# Fitting a helical minibinder to a DUF4332 domain

Our starting design is an 87-residue minibinder that lays its first and fourth helices against a helical patch of a DUF4332 domain-containing protein. Every structure here, and every gain, loss or tie, is a computational estimate rather than a measurement.

The target: MAKLSDIEGIGEAYATKLTEAGIKSLEGLLTAGCEKKGRKEIANTTGISEKLILNWINRADLSRIKGVSTQYADLLEASGVDTVPELAQRKPENLQLKMLAVNEEKNLVRKVPTEAQVRDWVAQAKELPRVVNH

The starting design: SERELMERIKSILRKEIKSFERGGEDEEIIELIEKALKSNNLEAMLRRMEKLEERVKKVGESENIEVLMLVLRVFRRKIRRYLEEER

The predicted pose of the binder on its target:
């Protein structure tokens, strides 16, 4: 079971608020917030903005892609890919080059994924059932 | 080190050539990238990357061009910082 702390930006204070609302895992967060109504309920219960909750939901959704670690998800987001549908639409070679340039500036990962790895992620994103409704 | 930075830049530029060849892009851009790949030091690389950037600004817009501009901007800044820190 993946923990809330696996998502960059969920610190102790936010994790506590989510846990008190009954959300203890990435799967729990994704289940509770996959629809807009659910995200509003989380926001009302926790006092956390809907925008921040949606960002975390998108990150939890990306974690369904095998090989996309927390750090790789950070790099994807910095490279303009923060949702599974967006990943599915990218050309792997161009996305990989953008990730190389972004990581050179931001140093988010020690080793940027290869074009082959990114191509695999794009293929997975195309096959995954859509779960998050934006 | 200078050697490590040069190799990272060259590795990325070789990928850029493959991307432009796949897209059937402007032969002049490819030639300028190849000239940058022949650089023996960061000062030469910087000058050639600056010329490449100037040429790329005059060519139309495409995804390949947008990515190349980002790569050039990022590494031009990194080279300049490295050279200033060495002196």
């Amino acid at each position: 079971m993946a923990k809330l702390s696996d998502i960059e930006g969920i610190g102790e204070a936010y994790a506590t608020k989510l846990t008190e609302a009954g959300i203890k895992s990435l799967e729990g967060l994704l289940t509770a917030g996959c629809e807009k109504k659910g995200r509003k309920e989380i926001a009302n219960t926790t006092g956390i903005s809907e925008k921040l909750i949606l960002n975390w939901i998108n990150r939890a959704d990306l974690s369904r892609i095998k090989g996309v670690s927390t750090q790789y998800a950070d790099l994807l987001e910095a490279s303009g890919v923060d949702t599974v549908p967006e990943l599915a639409q990218r050309k792997p070679e161009n996305l990989q080059l953008k990730m190389l340039a972004v990581n050179e500036e931001k140093n988010l990962v020690r080793k940027v994924p290869t074009e082959a790895q990114v191509r695999d992620w794009v293929a997975q994103a195309k096959e995954l059932p859509r779960v998050v409704n934006h | 080190s200078e050697r490590e930075l040069m190799e990272r830049i060259k590795s990325i530029l070789r990928k850029e050539i493959k991307s432009f060849e796949r897209g059937g892009e402007d032969e002049e851009i490819i030639e300028l990238i190849e000239k940058a790949l022949k650089s023996n030091n960061l000062e030469a690389m910087l000058r050639r990357m600056e010329k490449l950037e100037e040429r790329v600004k005059k060519v139309g817009e495409s995804e390949n061009i947008e990515v190349l501009m980002l790569v050039l901007r990022v590494f031009r800044r990194k080279i300049r910082r490295y050279l200033e820190e060495e002196r």

In the middle of the interface, binder Ile12, Lys15, Val67, Leu70 and Val74 cover target Leu97, Lys98, Leu100 and Ala101. At one end, binder Ser19 and Glu63 hydrogen-bond to target Asn94. At the other, binder Arg8 and Lys78 form salt bridges with target Glu104, and binder Arg77 with target Glu105.

Substitutions always refer to the binder. Each design is built from, and compared with, the best so far, which we call the parent sequence.

## 1. p.Leu5Phe/p.Ile12Val/p.Lys15Arg

We begin on helix 1, where Leu5 has no steady contact, Ile12 rests on target Leu100 and Lys15 on target Leu97. With these substitutions, predicted binding suffers badly. No reliable pose emerges. Shortening Ile12 may uncover the leucine, but we cannot separate the three changes.

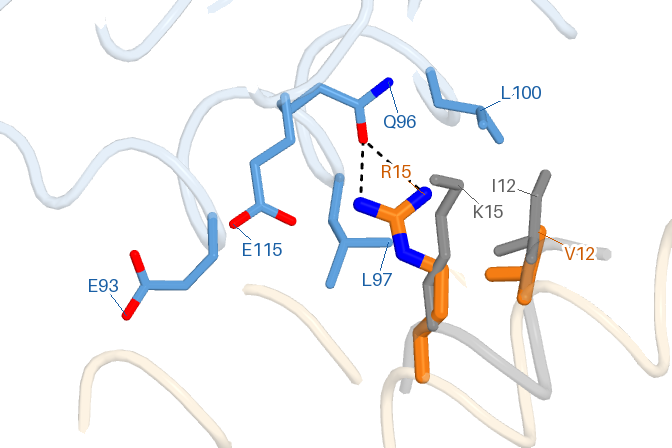
Here are p.Lys15Arg and p.Ile12Val near target Leu97 and Leu100, with old side chains gray, new ones orange and target residues blue. In every panel, a dashed line is a polar contact in that particular model; the text counts only contacts that most of the models share.

## 2. p.Arg22Lys/p.Asn64Lys

Binder Arg22 pairs with target Glu115, close to the like charge of target Arg119, while binder Asn64 grazes target Asn94. This variant's engagement with the target likely fades sharply. Its placement becomes uncertain, leaving no contacts to explain why.

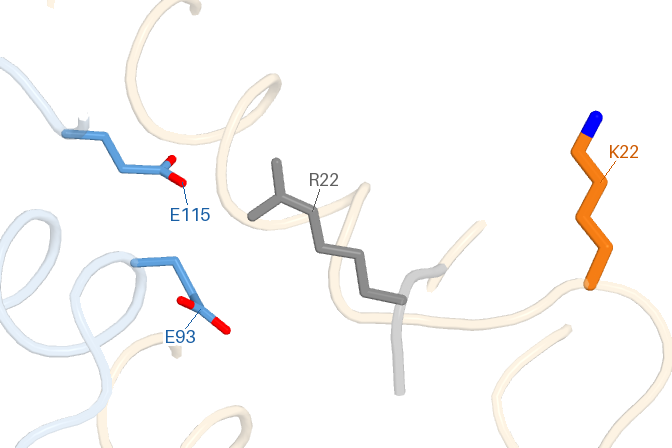
The p.Arg22Lys substitution, overlaid on the earlier pose, with target Glu93 and Glu115.

## 3. p.Arg22Tyr/p.Leu70Ile/p.Val74Ile

Now Arg22, the partner of target Glu115, changes alongside Leu70, which lies on target Lys98 and Ala101, and Val74, which meets target Ala101, Glu104 and Glu105. The set seems to diminish predicted affinity greatly. There is no trustworthy pose; the lost charge or the reshaped nonpolar side chains could be responsible.

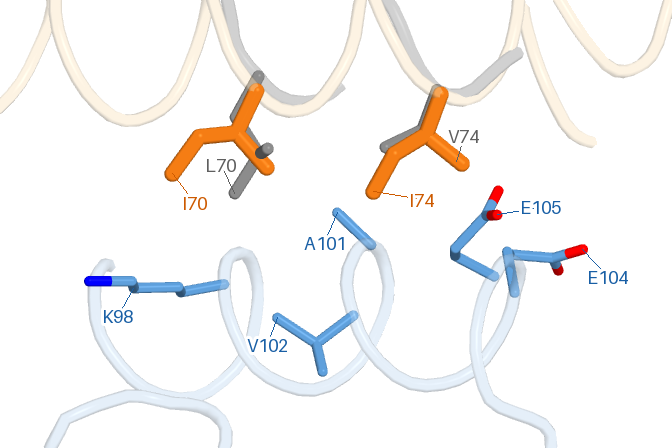
The p.Val74Ile and p.Leu70Ile substitutions with target Lys98, Ala101, Glu104 and Glu105.

## 4. p.Val67Thr/p.Phe75Leu

On helix 4, Val67 sits against target Leu97 and Phe75 against target Glu104. For this pair, modelled binding suffers severely. The binder finds no convincing position. Both changes reduce nonpolar surface, which may be too much together in this parent sequence.

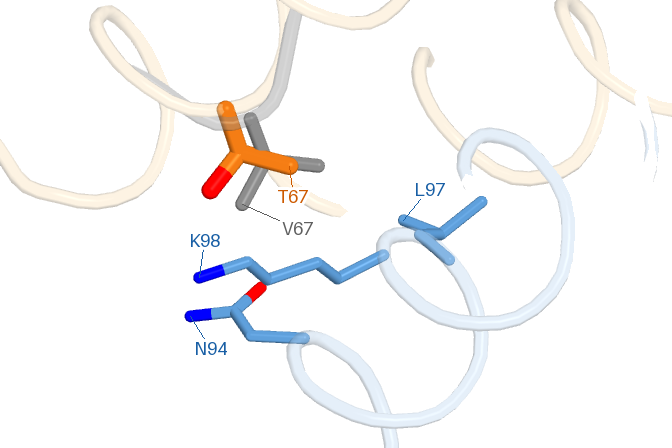
The p.Val67Thr substitution, superposed on the earlier pose, with target Asn94, Leu97 and Lys98.

## 5. p.Glu16Ala

Binder Glu16 only brushes target Leu97. The variant's predicted engagement intensifies, and it becomes the parent sequence. Ala16 touches the leucine just as lightly, so contacts don't explain the gain. Perhaps it helps to remove a charge beside a greasy patch, or alanine steadies the helix.

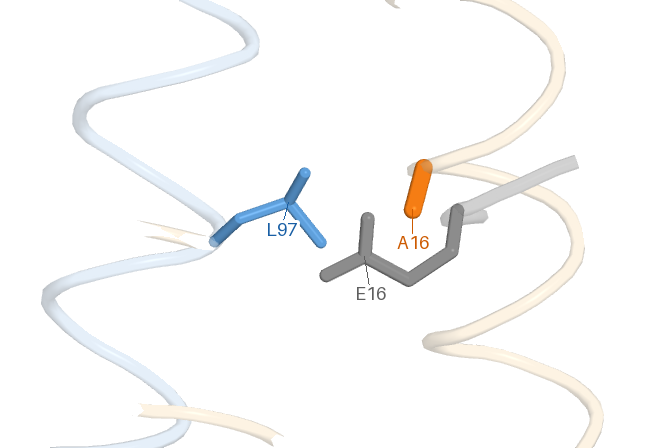
The p.Glu16Ala substitution beside target Leu97.

## 6. p.Val74His

Binder Val74 nestles against target Ala101, Glu104 and Glu105. Histidine here seems to diminish computed affinity drastically. No dependable pose remains. With only one change, we can infer that a larger, polar ring fits poorly over the target's small alanine.

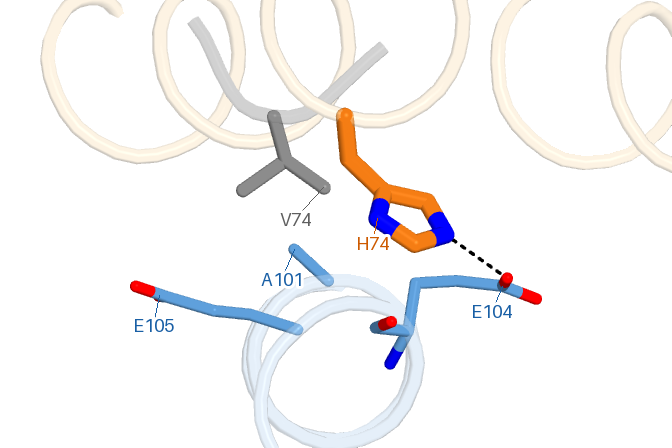
The p.Val74His substitution with target Ala101, Glu104 and Glu105.

## 7. p.Val71Ile

Binder Val71 skims target Leu97 and Ala101. As for this substitution, predicted binding is essentially unaffected, and the parent sequence stays. Ile71 skims only Ala101, while binder Lys78 gains a hydrogen bond to the backbone of target Glu104. The extra carbon apparently finds little to grip.

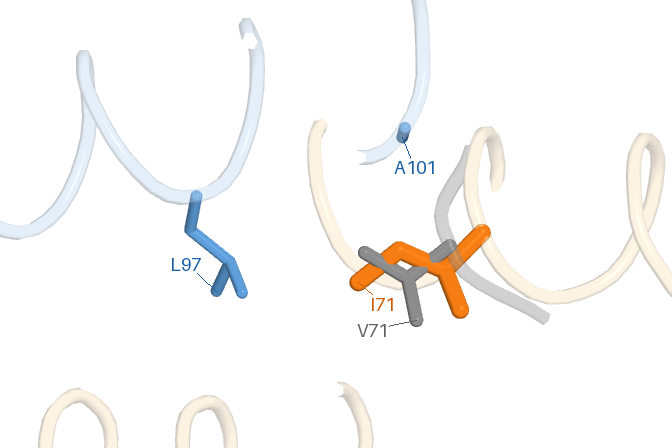
The p.Val71Ile substitution with target Leu97 and Ala101.

## 8. p.Ser19Ile/p.Glu63Asp

In the parent sequence, Ser19 hydrogen-bonds to target Asn94; Glu63 leans on that asparagine and pairs with target Arg90. The variant's modelled engagement intensifies, so we keep both substitutions.

Ile19 now spreads over target Glu93, Asn94 and Leu97. Asp63 gives up the salt bridge but hydrogen-bonds to Asn94, and binder Val71 settles onto Leu97. Better burial of that leucine is a plausible reason, although either substitution could contribute.

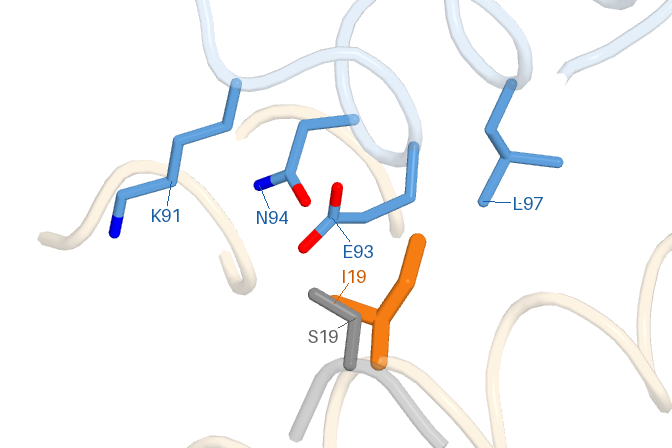
The p.Ser19Ile substitution with target Glu93, Asn94 and Leu97.

## 9. p.Ile9Phe

Binder Ile9 makes no lasting contact with the target. The substitution seems to leave predicted affinity intact, and we don't keep it. Phe9 is equally uninvolved. Elsewhere, binder Arg8 and Lys78 gain contacts with target Glu104 while binder Val71 slips off target Leu97, shifts that may cancel.

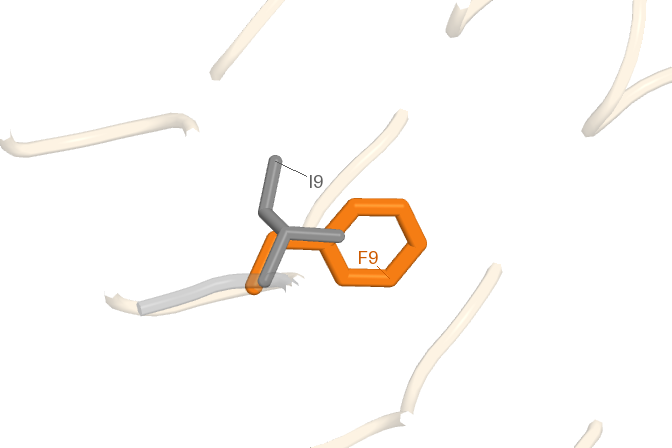
The p.Ile9Phe substitution, with no target residue near enough to draw.

## 10. p.Ile19Gln

We return to Ile19, lying across target Glu93, Asn94 and Leu97. With glutamine, computed binding suffers. Gln19 holds only Glu93, and binder Val71 also loses Leu97. This single change suggests that nonpolar cover from position 19 matters.

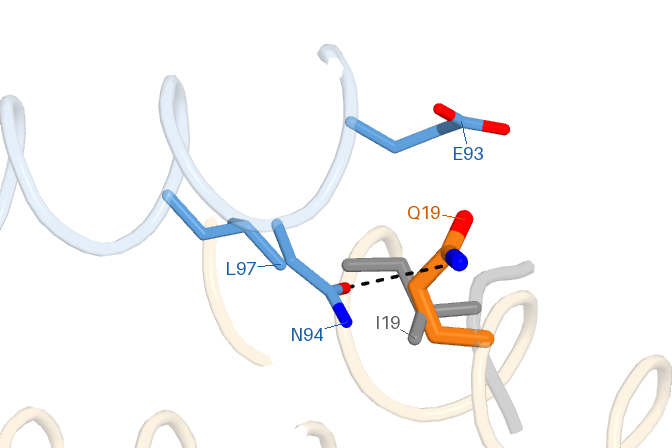
The p.Ile19Gln substitution with target Glu93, Asn94 and Leu97.

## 11. p.Val67Trp

Binder Val67 now tucks against target Asn94 and Leu97. The tryptophan variant's engagement likely fades dramatically. It cannot be placed with confidence, presumably because the double ring overfills a snug, central space.

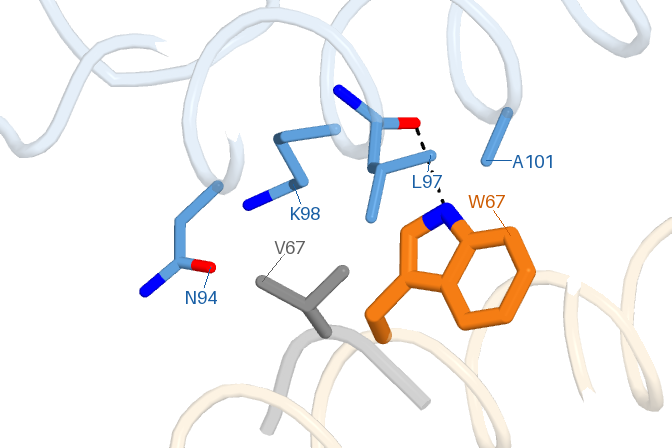
The p.Val67Trp substitution with target Asn94, Leu97, Lys98 and Ala101.

## 12. p.Ile19Tyr/p.Arg22Ile/p.Val71Ala

Here Ile19 covers target Glu93, Asn94 and Leu97, Arg22 grazes Glu93, and Val71 presses on Leu97. The combination seems to diminish modelled affinity steeply.

Tyr19 keeps Glu93 and Leu97 and hydrogen-bonds to target Glu115, but Ile22 touches nothing steadily. Ala71 merely brushes target Ala101, which binder Val74 lets go. Thinner central packing may outweigh the new bond, though no substitution can be singled out.

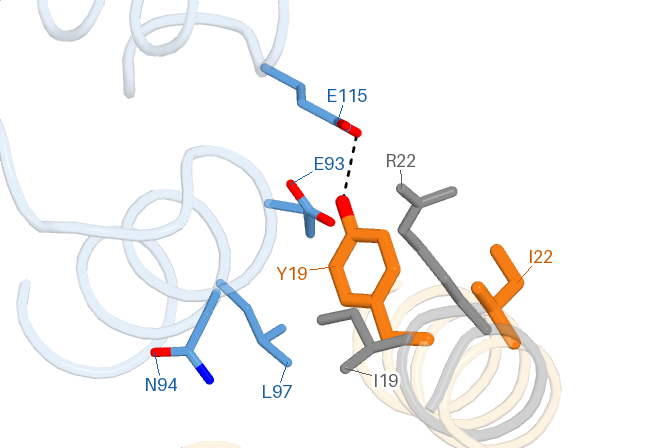
The p.Ile19Tyr and p.Arg22Ile substitutions with target Glu93, Asn94, Leu97 and Glu115.

## 13. p.Ala36Thr/p.Asn64Ser/p.Phe75Leu

Ala36, on helix 2, has no steady target contact; Asn64 hydrogen-bonds to target Asn94, and Phe75 rests on target Glu104. On this set, predicted binding is about unchanged, so the parent sequence stands.

Thr36 stays uninvolved, Ser64 preserves the hydrogen bond, and Leu75 just reaches Glu104. Binder Ile12 and Lys15 lose packing, perhaps offset by gains at binder Val67 and Lys78. Leucine at 75, part of design 4, is tolerated in this setting.

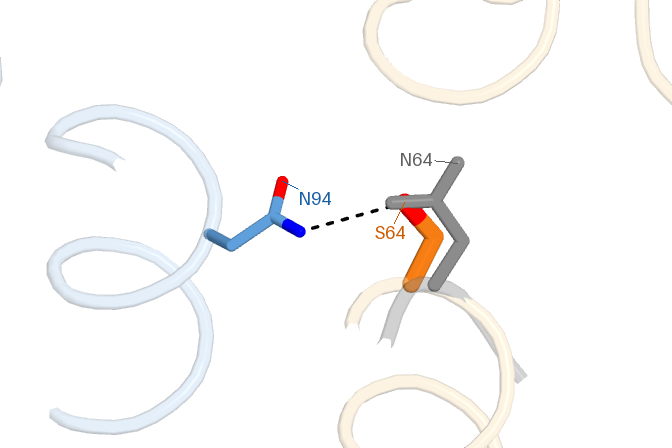
The p.Asn64Ser substitution beside target Asn94.

## 14. p.Val67Thr

Next, Val67, against target Asn94 and Leu97, becomes threonine on its own. The variant's engagement likely remains steady, and it isn't carried forward. Thr67 lies on target Leu97 and Lys98, and binder Asp63 pairs with that lysine.

Threonine has nearly valine's shape, so size appears to matter more here than a hydroxyl group. The loss in design 4 may reflect the pairing of substitutions or its earlier parent sequence.

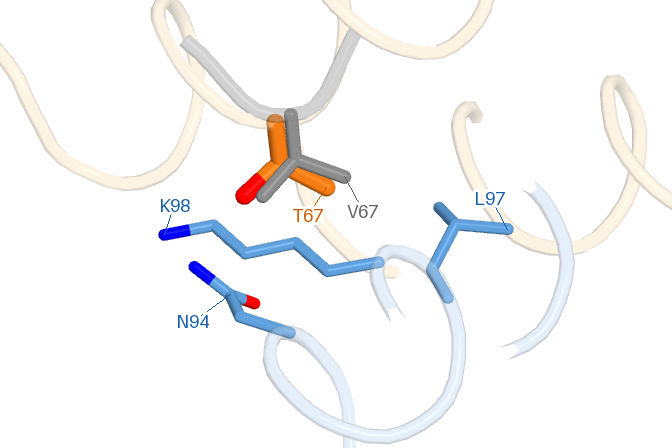
The p.Val67Thr substitution with target Asn94, Leu97 and Lys98.

## 15. p.Arg8Tyr/p.Arg22Lys/p.Val71Ile

Binder Arg8 bridges to target Glu104, Arg22 lightly touches target Glu93, and Val71 meets target Leu97. The trio seems to leave computed affinity intact, and we retain the parent sequence.

Tyr8 forfeits its salt bridge, Lys22 makes one with Glu93, and Ile71 keeps Leu97. Binder Ile12 and Lys15 lose target Leu100. The new ion pair may compensate for these losses.

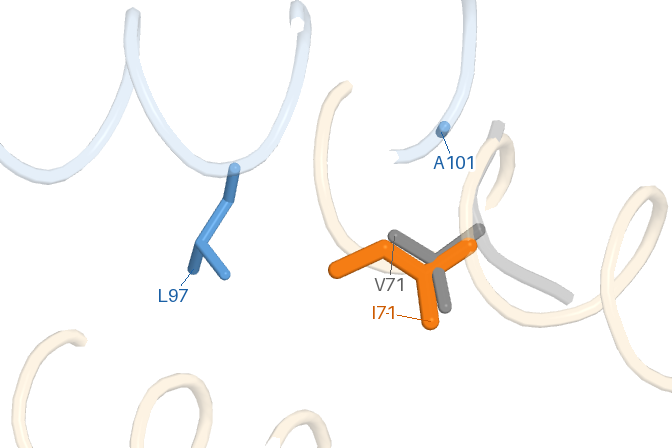
The p.Val71Ile substitution near target Leu97 and Ala101.

## 16. p.Ser11Ala/p.Ile33Leu/p.Leu70Phe

Neither Ser11 nor Ile33 holds the target, while Leu70 lies on target Lys98 and Ala101. With these substitutions, predicted binding improves, giving us a new parent sequence.

Phe70 keeps Lys98 and reaches target Ser79 and Val102. Binder Glu66 pairs with Lys98, and binder Leu5 and Arg8 pack against target Glu104 as Val74 and Lys78 loosen from it; binder Ile19 leaves target Asn94. The ring's wider reach is the likeliest explanation, but Ala11 and Leu33, still without contacts, could help by stabilizing the fold.

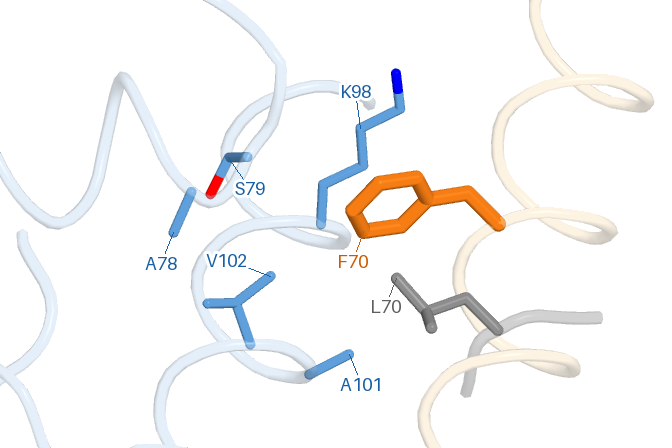
The p.Leu70Phe substitution with target Ser79, Lys98, Ala101 and Val102.

## 17. p.Lys18Arg/p.Glu54Arg/p.Met69Leu

Binder Lys18, Glu54 and Met69 all lack steady target contacts. The variant's predicted engagement remains steady, and we keep the parent sequence. The replacements don't contact the target either, which probably explains the tie, although binder Lys15 gains a salt bridge with target Glu115.

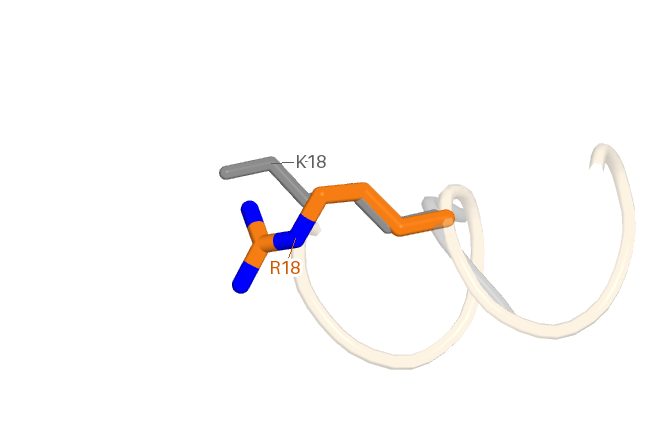
The p.Lys18Arg substitution, with no target residue within drawing range.

## What this target wants

The best overall is design 16, carrying p.Ser11Ala/p.Glu16Ala/p.Ser19Ile/p.Ile33Leu/p.Glu63Asp/p.Leu70Phe. It is predicted to bind far better than the starting design, with a confidently modelled interface.

Its sequence: SERELMERIKAILRKAIKIFERGGEDEEIIELLEKALKSNNLEAMLRRMEKLEERVKKVGESDNIEVLMFVLRVFRRKIRRYLEEER

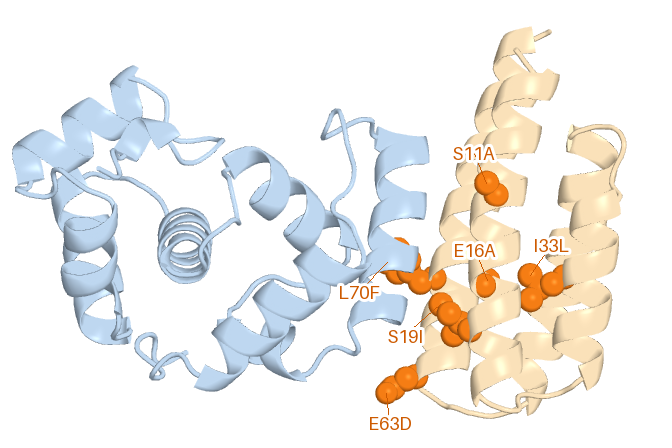
The whole final complex, with the target pale blue, the binder pale orange and side chains that differ from the start as orange spheres.

The predictions favor nonpolar cover over target Leu97, Leu100 and Ala101, supplied by binder Ile12, Ile19, Val67, Val71, Val74 and Phe75, with the stem of Lys15. Position 19 does better with isoleucine than glutamine, and 67 suits a small, branched side chain. Position 70 has room for an aromatic ring reaching target Ser79 and Val102, and 16 prefers alanine to glutamate.

Around that center, the favored design matches the target's polar groups: binder Arg8 with Glu104, Arg77 with Glu105, Arg22 with Glu93, Glu66 with Lys98, and Asn64 with Asn94. Some of these appear exchangeable, and an added salt bridge need not bring a predicted gain.

The predictions argue against tryptophan at 67, histidine at 74 and glutamine at 19, and suggest caution about trimming several nonpolar contacts at once.